User: The surface to be covered is a patch of strands, loops and a short helix on an actinomycete protein, the ferredoxin subunit of bifunctional 3-phenylpropionate/cinnamic acid dioxygenase.

The target sequence: MHKACPLSELAPGEALRLDTTPPIAVFHTEEGELFALDDTCTHQDASLADGWVEDCWVECPLHASRFDLRTGAVDAPPAKLPIRSHAVTVIDGDIMITESKDAPNLPPGLTMASTPTPAPRSTS

The starting minibinder, 82 residues long: SRLLRRYRREFIREVKELIEEYKDYLENYDIEEIFRELESQTSPKELREYVRRLMRLVGVYDFRYRLLKRFKAYRRAMRRAQ

A model of the two together, with the target as the first chain:
């Protein structure tokens, strides 16, 4: 079980990326629901925490693959494999993640031991 | 409120600047019309839907990423001002 953050620190409409292996994205929707998926899109190495969330799905920023936030199922291509969904609970005001026991579906060329998400262009 | 209107105005200015950076991807579009449409979105819901349309219109990863980051920052500011 991972501690993501206090609920008060993740406002509705926002997402965060946990530095797990592979990384986990936590979504707090505009409707007030919490979901957790693996952060790395199953099509290519892109962060879903940086994606567009609407209703109960997230759209990957790279090629607009879409995943159901409740199940991790592919809702729109080009992704073909589902992404892992994780259990989310709030315990004493903290968002807690219970990681799925399933093996992750990583995009081609990535491994479990080191799953880099391309850093956005930063100050460097 | 005045603060909320200021945040909306600042966000719209930032979006216009971003659109100018990517205008080569919009050669078949009337950019002044896009600016007028953007400015006409009076509610937060309308503005959100227009931002979604812009992300699909340009269709370039860097634009989508930068637009989404700015929109999320604007939404945070709006929530904190309330």
């Amino acid at each position: 079980m991972h501690k993501a953050c206090p609920l008060s620190e993740l406002a509705p409409g926002e997402a965060l990326r946990l530095d797990t292996t592979p990384p986990i994205a936590v979504f707090h929707t505009e409707e007030g629901e919490l979901f957790a998926l693996d952060d790395t899109c199953t099509h290519q190495d892109a962060s879903l925490a940086d994606g567009w969330v609407e209703d109960c799905w997230v759209e990957c920023p790279l090629h607009a693959s879409r995943f159901d936030l409740r199940t991790g199922a592919v809702d729109a291509p080009p992704a073909k494999l589902p992404i892992r969904s994780h259990a989310v609970t709030v315990i004493d005001g903290d968002i807690m993640i219970t990681e799925s026991k399933d093996a992750p579906n990583l995009p081609p060329g990535l491994t479990m031991a080191s799953t880099p998400t391309p850093a956005p262009r930063s100050t460097s | 409120s005045r603060l909320l209107r200021r945040y909306r105005r600042e966000f719209i200015r930032e979006v216009k600047e971003l659109i100018e950076e990517y205008k080569d991807y919009l050669e078949n579009y009337d950019i002044e019309e896009i600016f007028r449409e953007l400015e006409s979105q009076t509610s937060p819901k309308e503005l959100r839907e227009y931002v979604r349309r812009l992300m699909r219109l340009v269709g370039v990863y860097d634009f989508r990423y930068r637009l989404l980051k700015r929109f999320k920052a604007y939404r945070r500011a709006m929530r904190r001002a309330q």

How is each design judged?

Model: It is compared with the parent sequence, the best binder up to that point. All structures and binding outcomes here are computed, and none comes from an experiment.

User: What does changing the binder's arginine 48 to tryptophan do?

Model: Arg48 is in helix 3, with unknown partners because the starting binder cannot be placed reliably on the target. Predicted binding is weaker, and the placement stays uncertain.

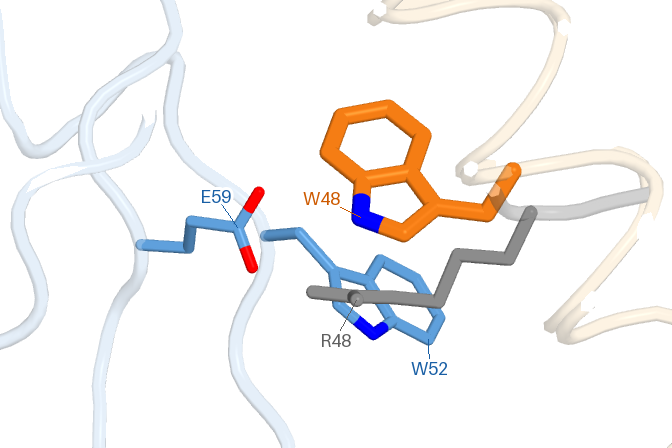
Arginine 48 (gray) to tryptophan (orange) near target Trp52 and Glu59 (blue), with the old binder overlaid on the new pose. Dashes in these pictures mark polar contacts in a single prediction; the text goes by what most predictions agree on, which may be fewer bonds.

User: And tyrosine 65 to leucine with arginine 75 to alanine?

Model: Neither helix 4 residue has known contacts. Predicted binding is about the same. Leu65 rests against target Asp50 and Pro61 while Ala75 has no consistent partner, but the pair is not kept.

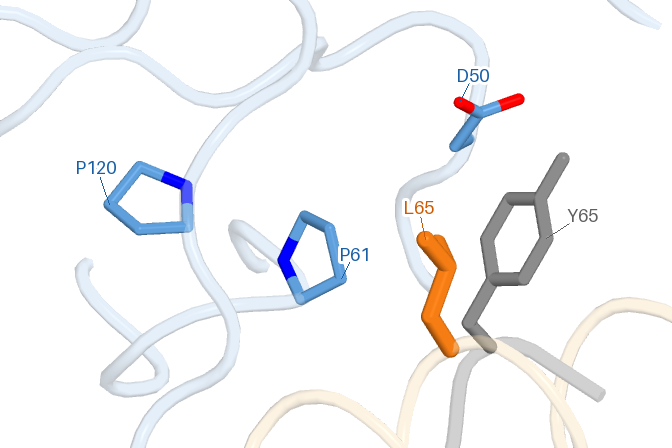
Tyrosine 65 to leucine, with target Asp50, Pro61 and Pro120.

User: Arginine 48 to methionine with arginine 52 to leucine?

Model: Removing these two positive charges from helix 3 weakens predicted binding. Neither version has a dependable pose to explain why.

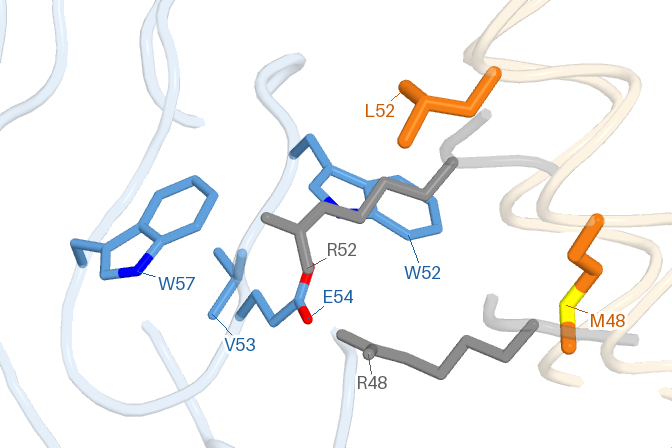
Arginine 48 to methionine and arginine 52 to leucine, near target Trp52 and Glu54.

User: What about tyrosine 65 to phenylalanine?

Model: This keeps the ring and drops the hydroxyl. Predicted binding hardly moves, and the pose remains unsettled.

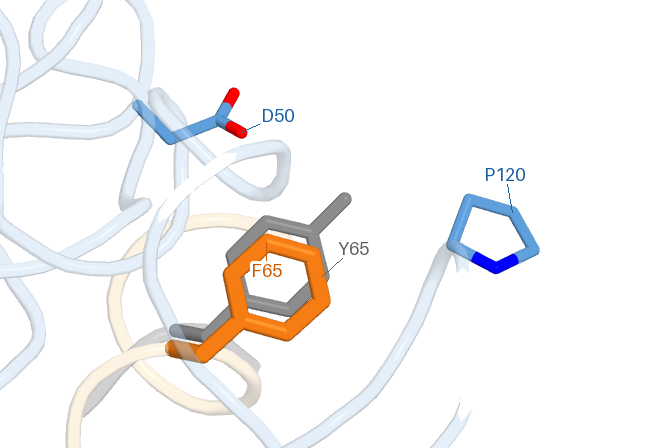
Tyrosine 65 to phenylalanine, with target Asp50 and Pro120.

User: Arginine 52 to alanine?

Model: Trimming this side chain to a methyl group leaves predicted binding essentially unchanged, still without trustworthy contacts.

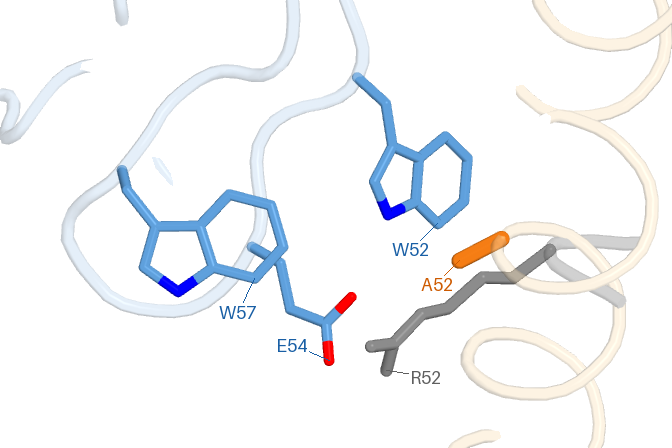
Arginine 52 to alanine, with target Trp52, Glu54 and Trp57.

User: Arginine 48 to methionine with arginine 79 to valine?

Model: Helices 3 and 4 each lose a charge, and predicted binding is weaker. No reliable pose emerges, though every design lacking Arg48 so far fares worse.

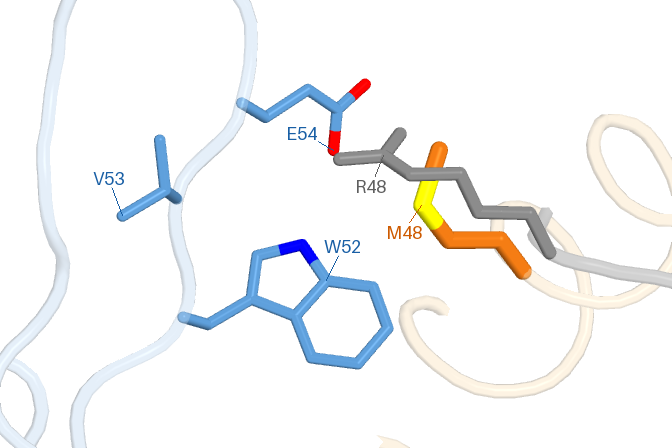
Arginine 48 to methionine, with target Trp52, Val53 and Glu54.

User: How about leucine 68 to tyrosine with phenylalanine 71 to isoleucine?

Model: Reshaping these hydrophobic positions in helix 4 gives weaker predicted binding. With contacts uncertain before and after, neither replacement can be singled out.

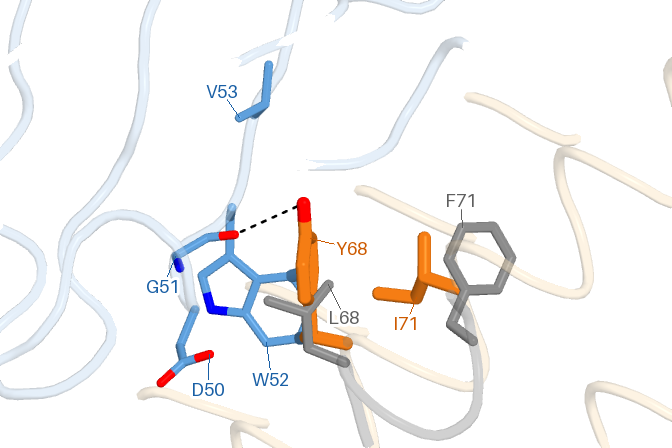
Leucine 68 to tyrosine and phenylalanine 71 to isoleucine, near target Gly51 and Trp52.

User: Arginine 76 to phenylalanine with arginine 79 to glutamine?

Model: Both lie near the end of helix 4. Predicted binding weakens. Losing positive charge may suit this acidic target poorly, but no firm pose supports that.

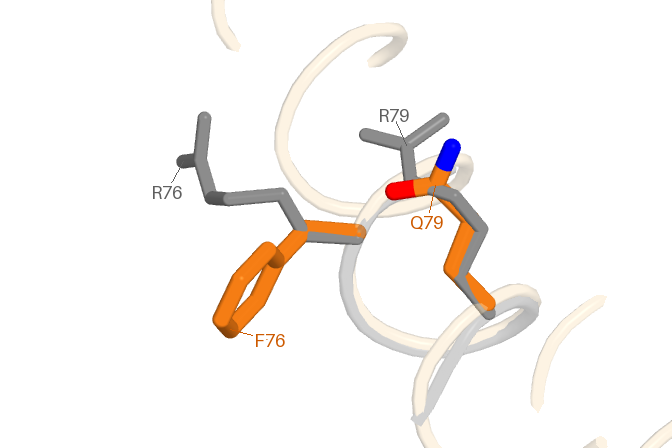
Arginine 76 to phenylalanine and arginine 79 to glutamine, overlaid, with no target residue close enough to draw.

User: Arginine 48 to asparagine with tyrosine 61 to arginine?

Model: This in effect moves a charge from helix 3 to helix 4. The design is predicted to bind more weakly, and its contacts cannot be assigned.

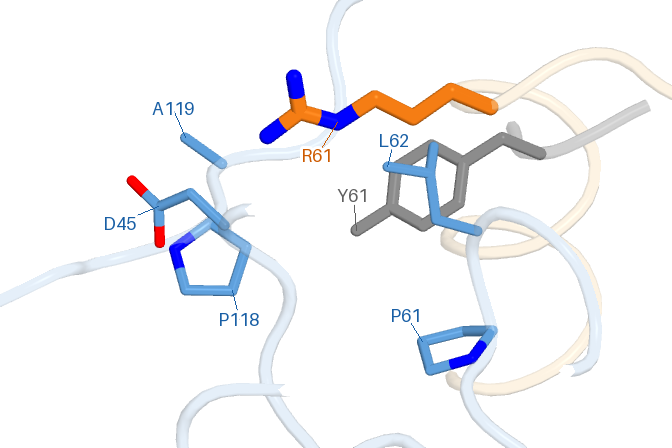
Tyrosine 61 to arginine, with target Asp45, Pro61 and Leu62.

User: Arginine 64 to methionine with tyrosine 65 to tryptophan?

Model: These helix 4 neighbours become more hydrophobic. Predicted binding comes out weaker, with no clear pose to supply a reason.

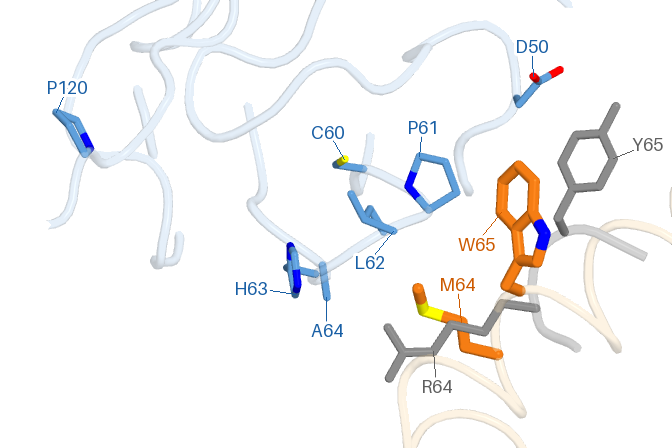
Arginine 64 to methionine and tyrosine 65 to tryptophan, near target Asp50, Pro61 and Leu62.

User: Arginine 64 to lysine with leucine 68 to alanine?

Model: One keeps its charge and the other shrinks. Predicted binding is similar and the placement doubtful, so the starting binder remains the parent sequence.

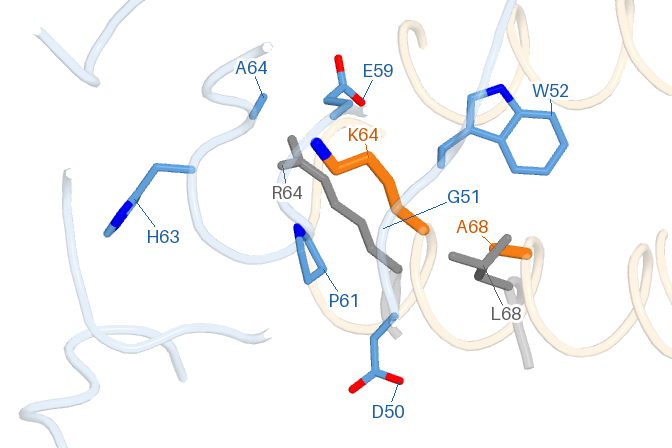
Arginine 64 to lysine and leucine 68 to alanine, near target Gly51, Trp52 and Pro61.

User: Glutamate 49 to lysine with leucine 68 to isoleucine?

Model: These sit in helices 3 and 4, without established partners. Predicted binding is much stronger, and this becomes the parent sequence. The binder now has a defined pose, with Ile68 against target Gly51 and Trp52, while Lys49 makes no lasting contact. Isoleucine's branching near the backbone may fit that surface better, and the charge reversal may favour an acidic target, but their contributions cannot be separated.

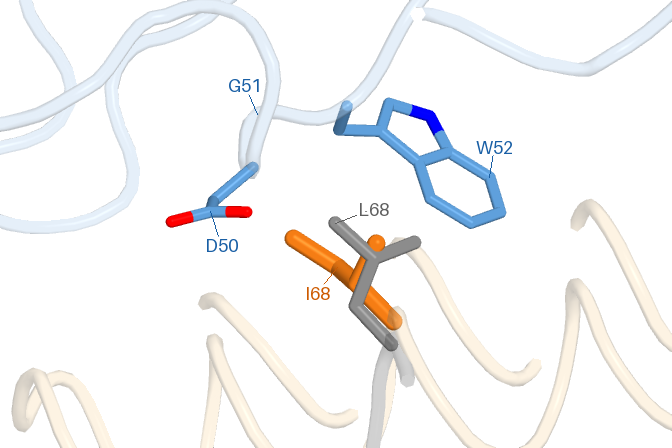
Leucine 68 to isoleucine, with target Asp50, Gly51 and Trp52.

User: What about arginine 56 to lysine with arginine 64 to glutamate?

Model: Binder Arg56, in helix 3, forms a salt bridge with target Glu59, close to the target's like-charged Arg66. Binder Arg64 hydrogen-bonds to the backbone of target Pro61 and Leu62. Predicted binding is much weaker. Lys56 has no stable partner, and Glu64 only grazes target Pro61. Target Gly51 loses its packing with binder Ile68 but gains a backbone hydrogen bond from binder Lys72. Glutamate's side chain cannot donate hydrogen bonds to backbone carbonyls, a plausible cause, although the lost salt bridge may also count.

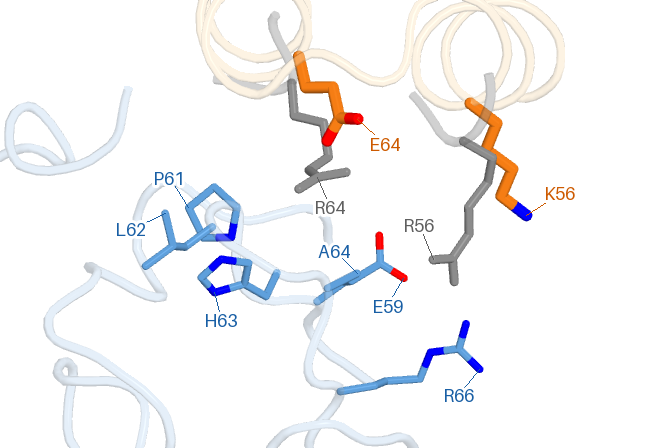
Arginine 56 to lysine and arginine 64 to glutamate, near target Glu59, Pro61, Leu62 and Arg66.

User: And arginine 48 to valine?

Model: In the parent sequence, Arg48 lies against target Trp52 and hydrogen-bonds to the backbone of target Val53. The replacement makes predicted binding far weaker. Val48 still touches the tryptophan, but the hydrogen bond is gone, and binder Arg76 stops packing against target Glu14. The position probably needs both length and a hydrogen-bonding tip, which would also fit the results with tryptophan, methionine and asparagine.

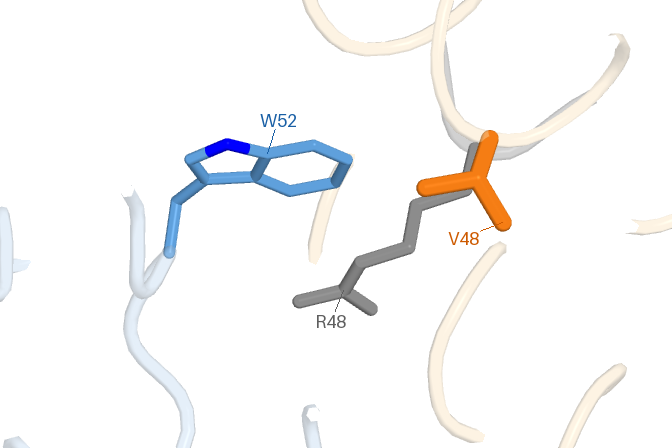
Arginine 48 to valine beside target Trp52, with the old binder overlaid on the new pose.

User: Arginine 56 to phenylalanine with arginine 76 to glutamine?

Model: Binder Arg56 pairs with target Glu59, while binder Arg76 packs against target Glu14 and forms a salt bridge with it. Predicted binding stays about level, so neither replacement is kept. Phe56 just brushes Glu59, and Gln76 still rests on Glu14 while hydrogen-bonding to the backbone of target Pro12. Binder Arg79 switches its salt bridge from target Glu14 to Glu30 and leans on Pro12. Binder Arg52 loses its bridge to target Glu54, and binder Arg64 its bond to target Pro61. The gains and losses may cancel.

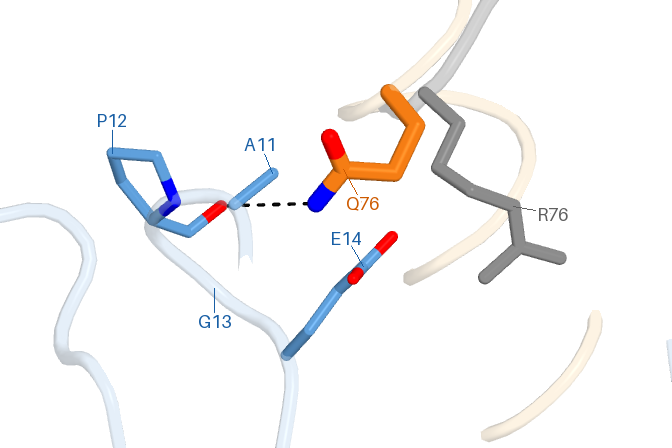
Arginine 76 to glutamine, with target Pro12, Gly13 and Glu14.

User: Methionine 55 to leucine?

Model: Met55, in helix 3, sits against target Trp52. Predicted binding is stronger, and the replacement joins the parent sequence. Leu55 meets the same ring. Elsewhere, binder Arg79 gains a salt bridge with target Glu30, and binder Arg76 loses its packing against target Glu14. Leucine is less flexible than methionine and may cost less to hold in place, though the contacts alone do not show this.

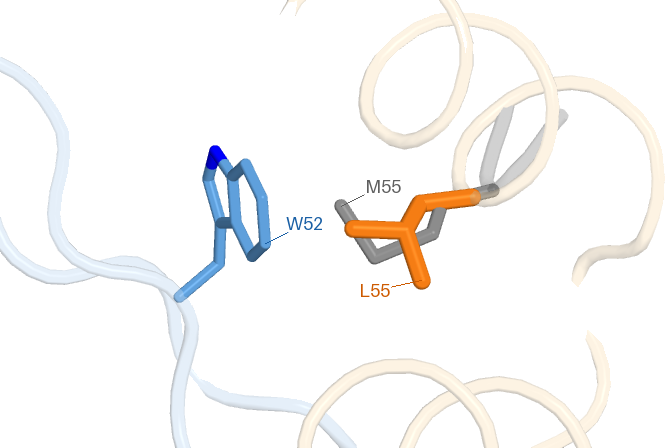
Methionine 55 to leucine, with target Trp52.

User: Tyrosine 22 to asparagine with arginine 52 to alanine?

Model: Tyr22, in helix 1, has no regular contact with the target. Binder Arg52 touches target Trp52 and forms salt bridges with target Glu54 and Glu59, near target Arg66. Predicted binding strengthens, and both replacements are kept. Asn22 also lacks a partner, while Ala52 still touches the tryptophan. Binder Arg56 picks up target Glu54, and binder Arg76 packs against target Glu14 again. Alanine may relieve crowding among positive charges, but alone it makes little difference in the starting binder, so the credit stays with the pair.

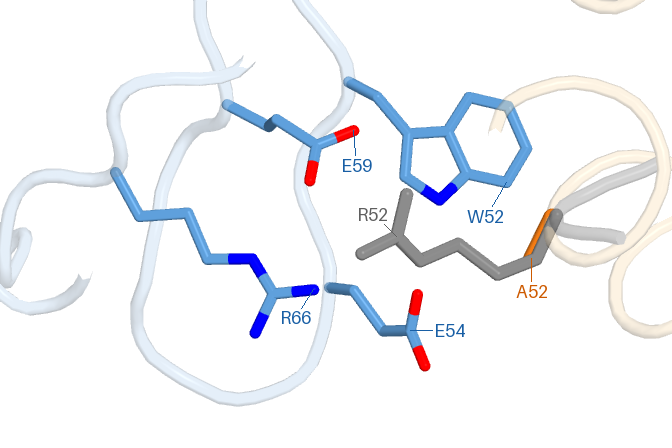
Arginine 52 to alanine, with target Trp52, Glu54, Glu59 and Arg66.

User: Which design is best overall, and what does this target want?

Model: The best combines tyrosine 22 to asparagine, glutamate 49 to lysine, arginine 52 to alanine, methionine 55 to leucine and leucine 68 to isoleucine. Its interface is confidently modelled, and predicted binding is much stronger than at the start.

Its sequence: SRLLRRYRREFIREVKELIEENKDYLENYDIEEIFRELESQTSPKELRKYVARLLRLVGVYDFRYRLIKRFKAYRRAMRRAQ

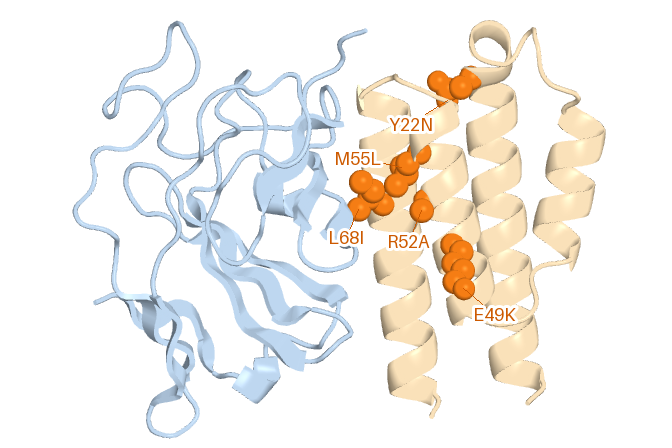
The final complex, with the target pale blue, the binder pale orange and the replaced side chains as orange spheres.

The predictions favour a hydrophobic cluster around target Trp52, formed by binder Val51, Ala52, Leu55, Ile68 and Phe71. Shape appears to matter there, since leucine outdoes methionine at 55. Alongside, binder Tyr61 covers target Pro61 and Leu62, and binder Tyr65 rests on target Asp50.

They also favour long, positive side chains that reach the target's backbone: binder Arg48 to Val53, binder Arg64 to Pro61 and Leu62, and binder Lys72 to Ala49. Other binder arginines meet the target's acids, Arg56 at Glu54 and Glu59, Arg75 at Glu30, and Arg76 and Arg79 at Glu14, although positions 56 and 76 tolerate one joint replacement.

Above all, the predictions argue against replacing binder Arg48. With less certainty, because the evidence comes from paired replacements, they also disfavour glutamate or methionine at binder position 64, tyrosine at 68 with isoleucine at 71, and removing the charges at 76 and 79 together.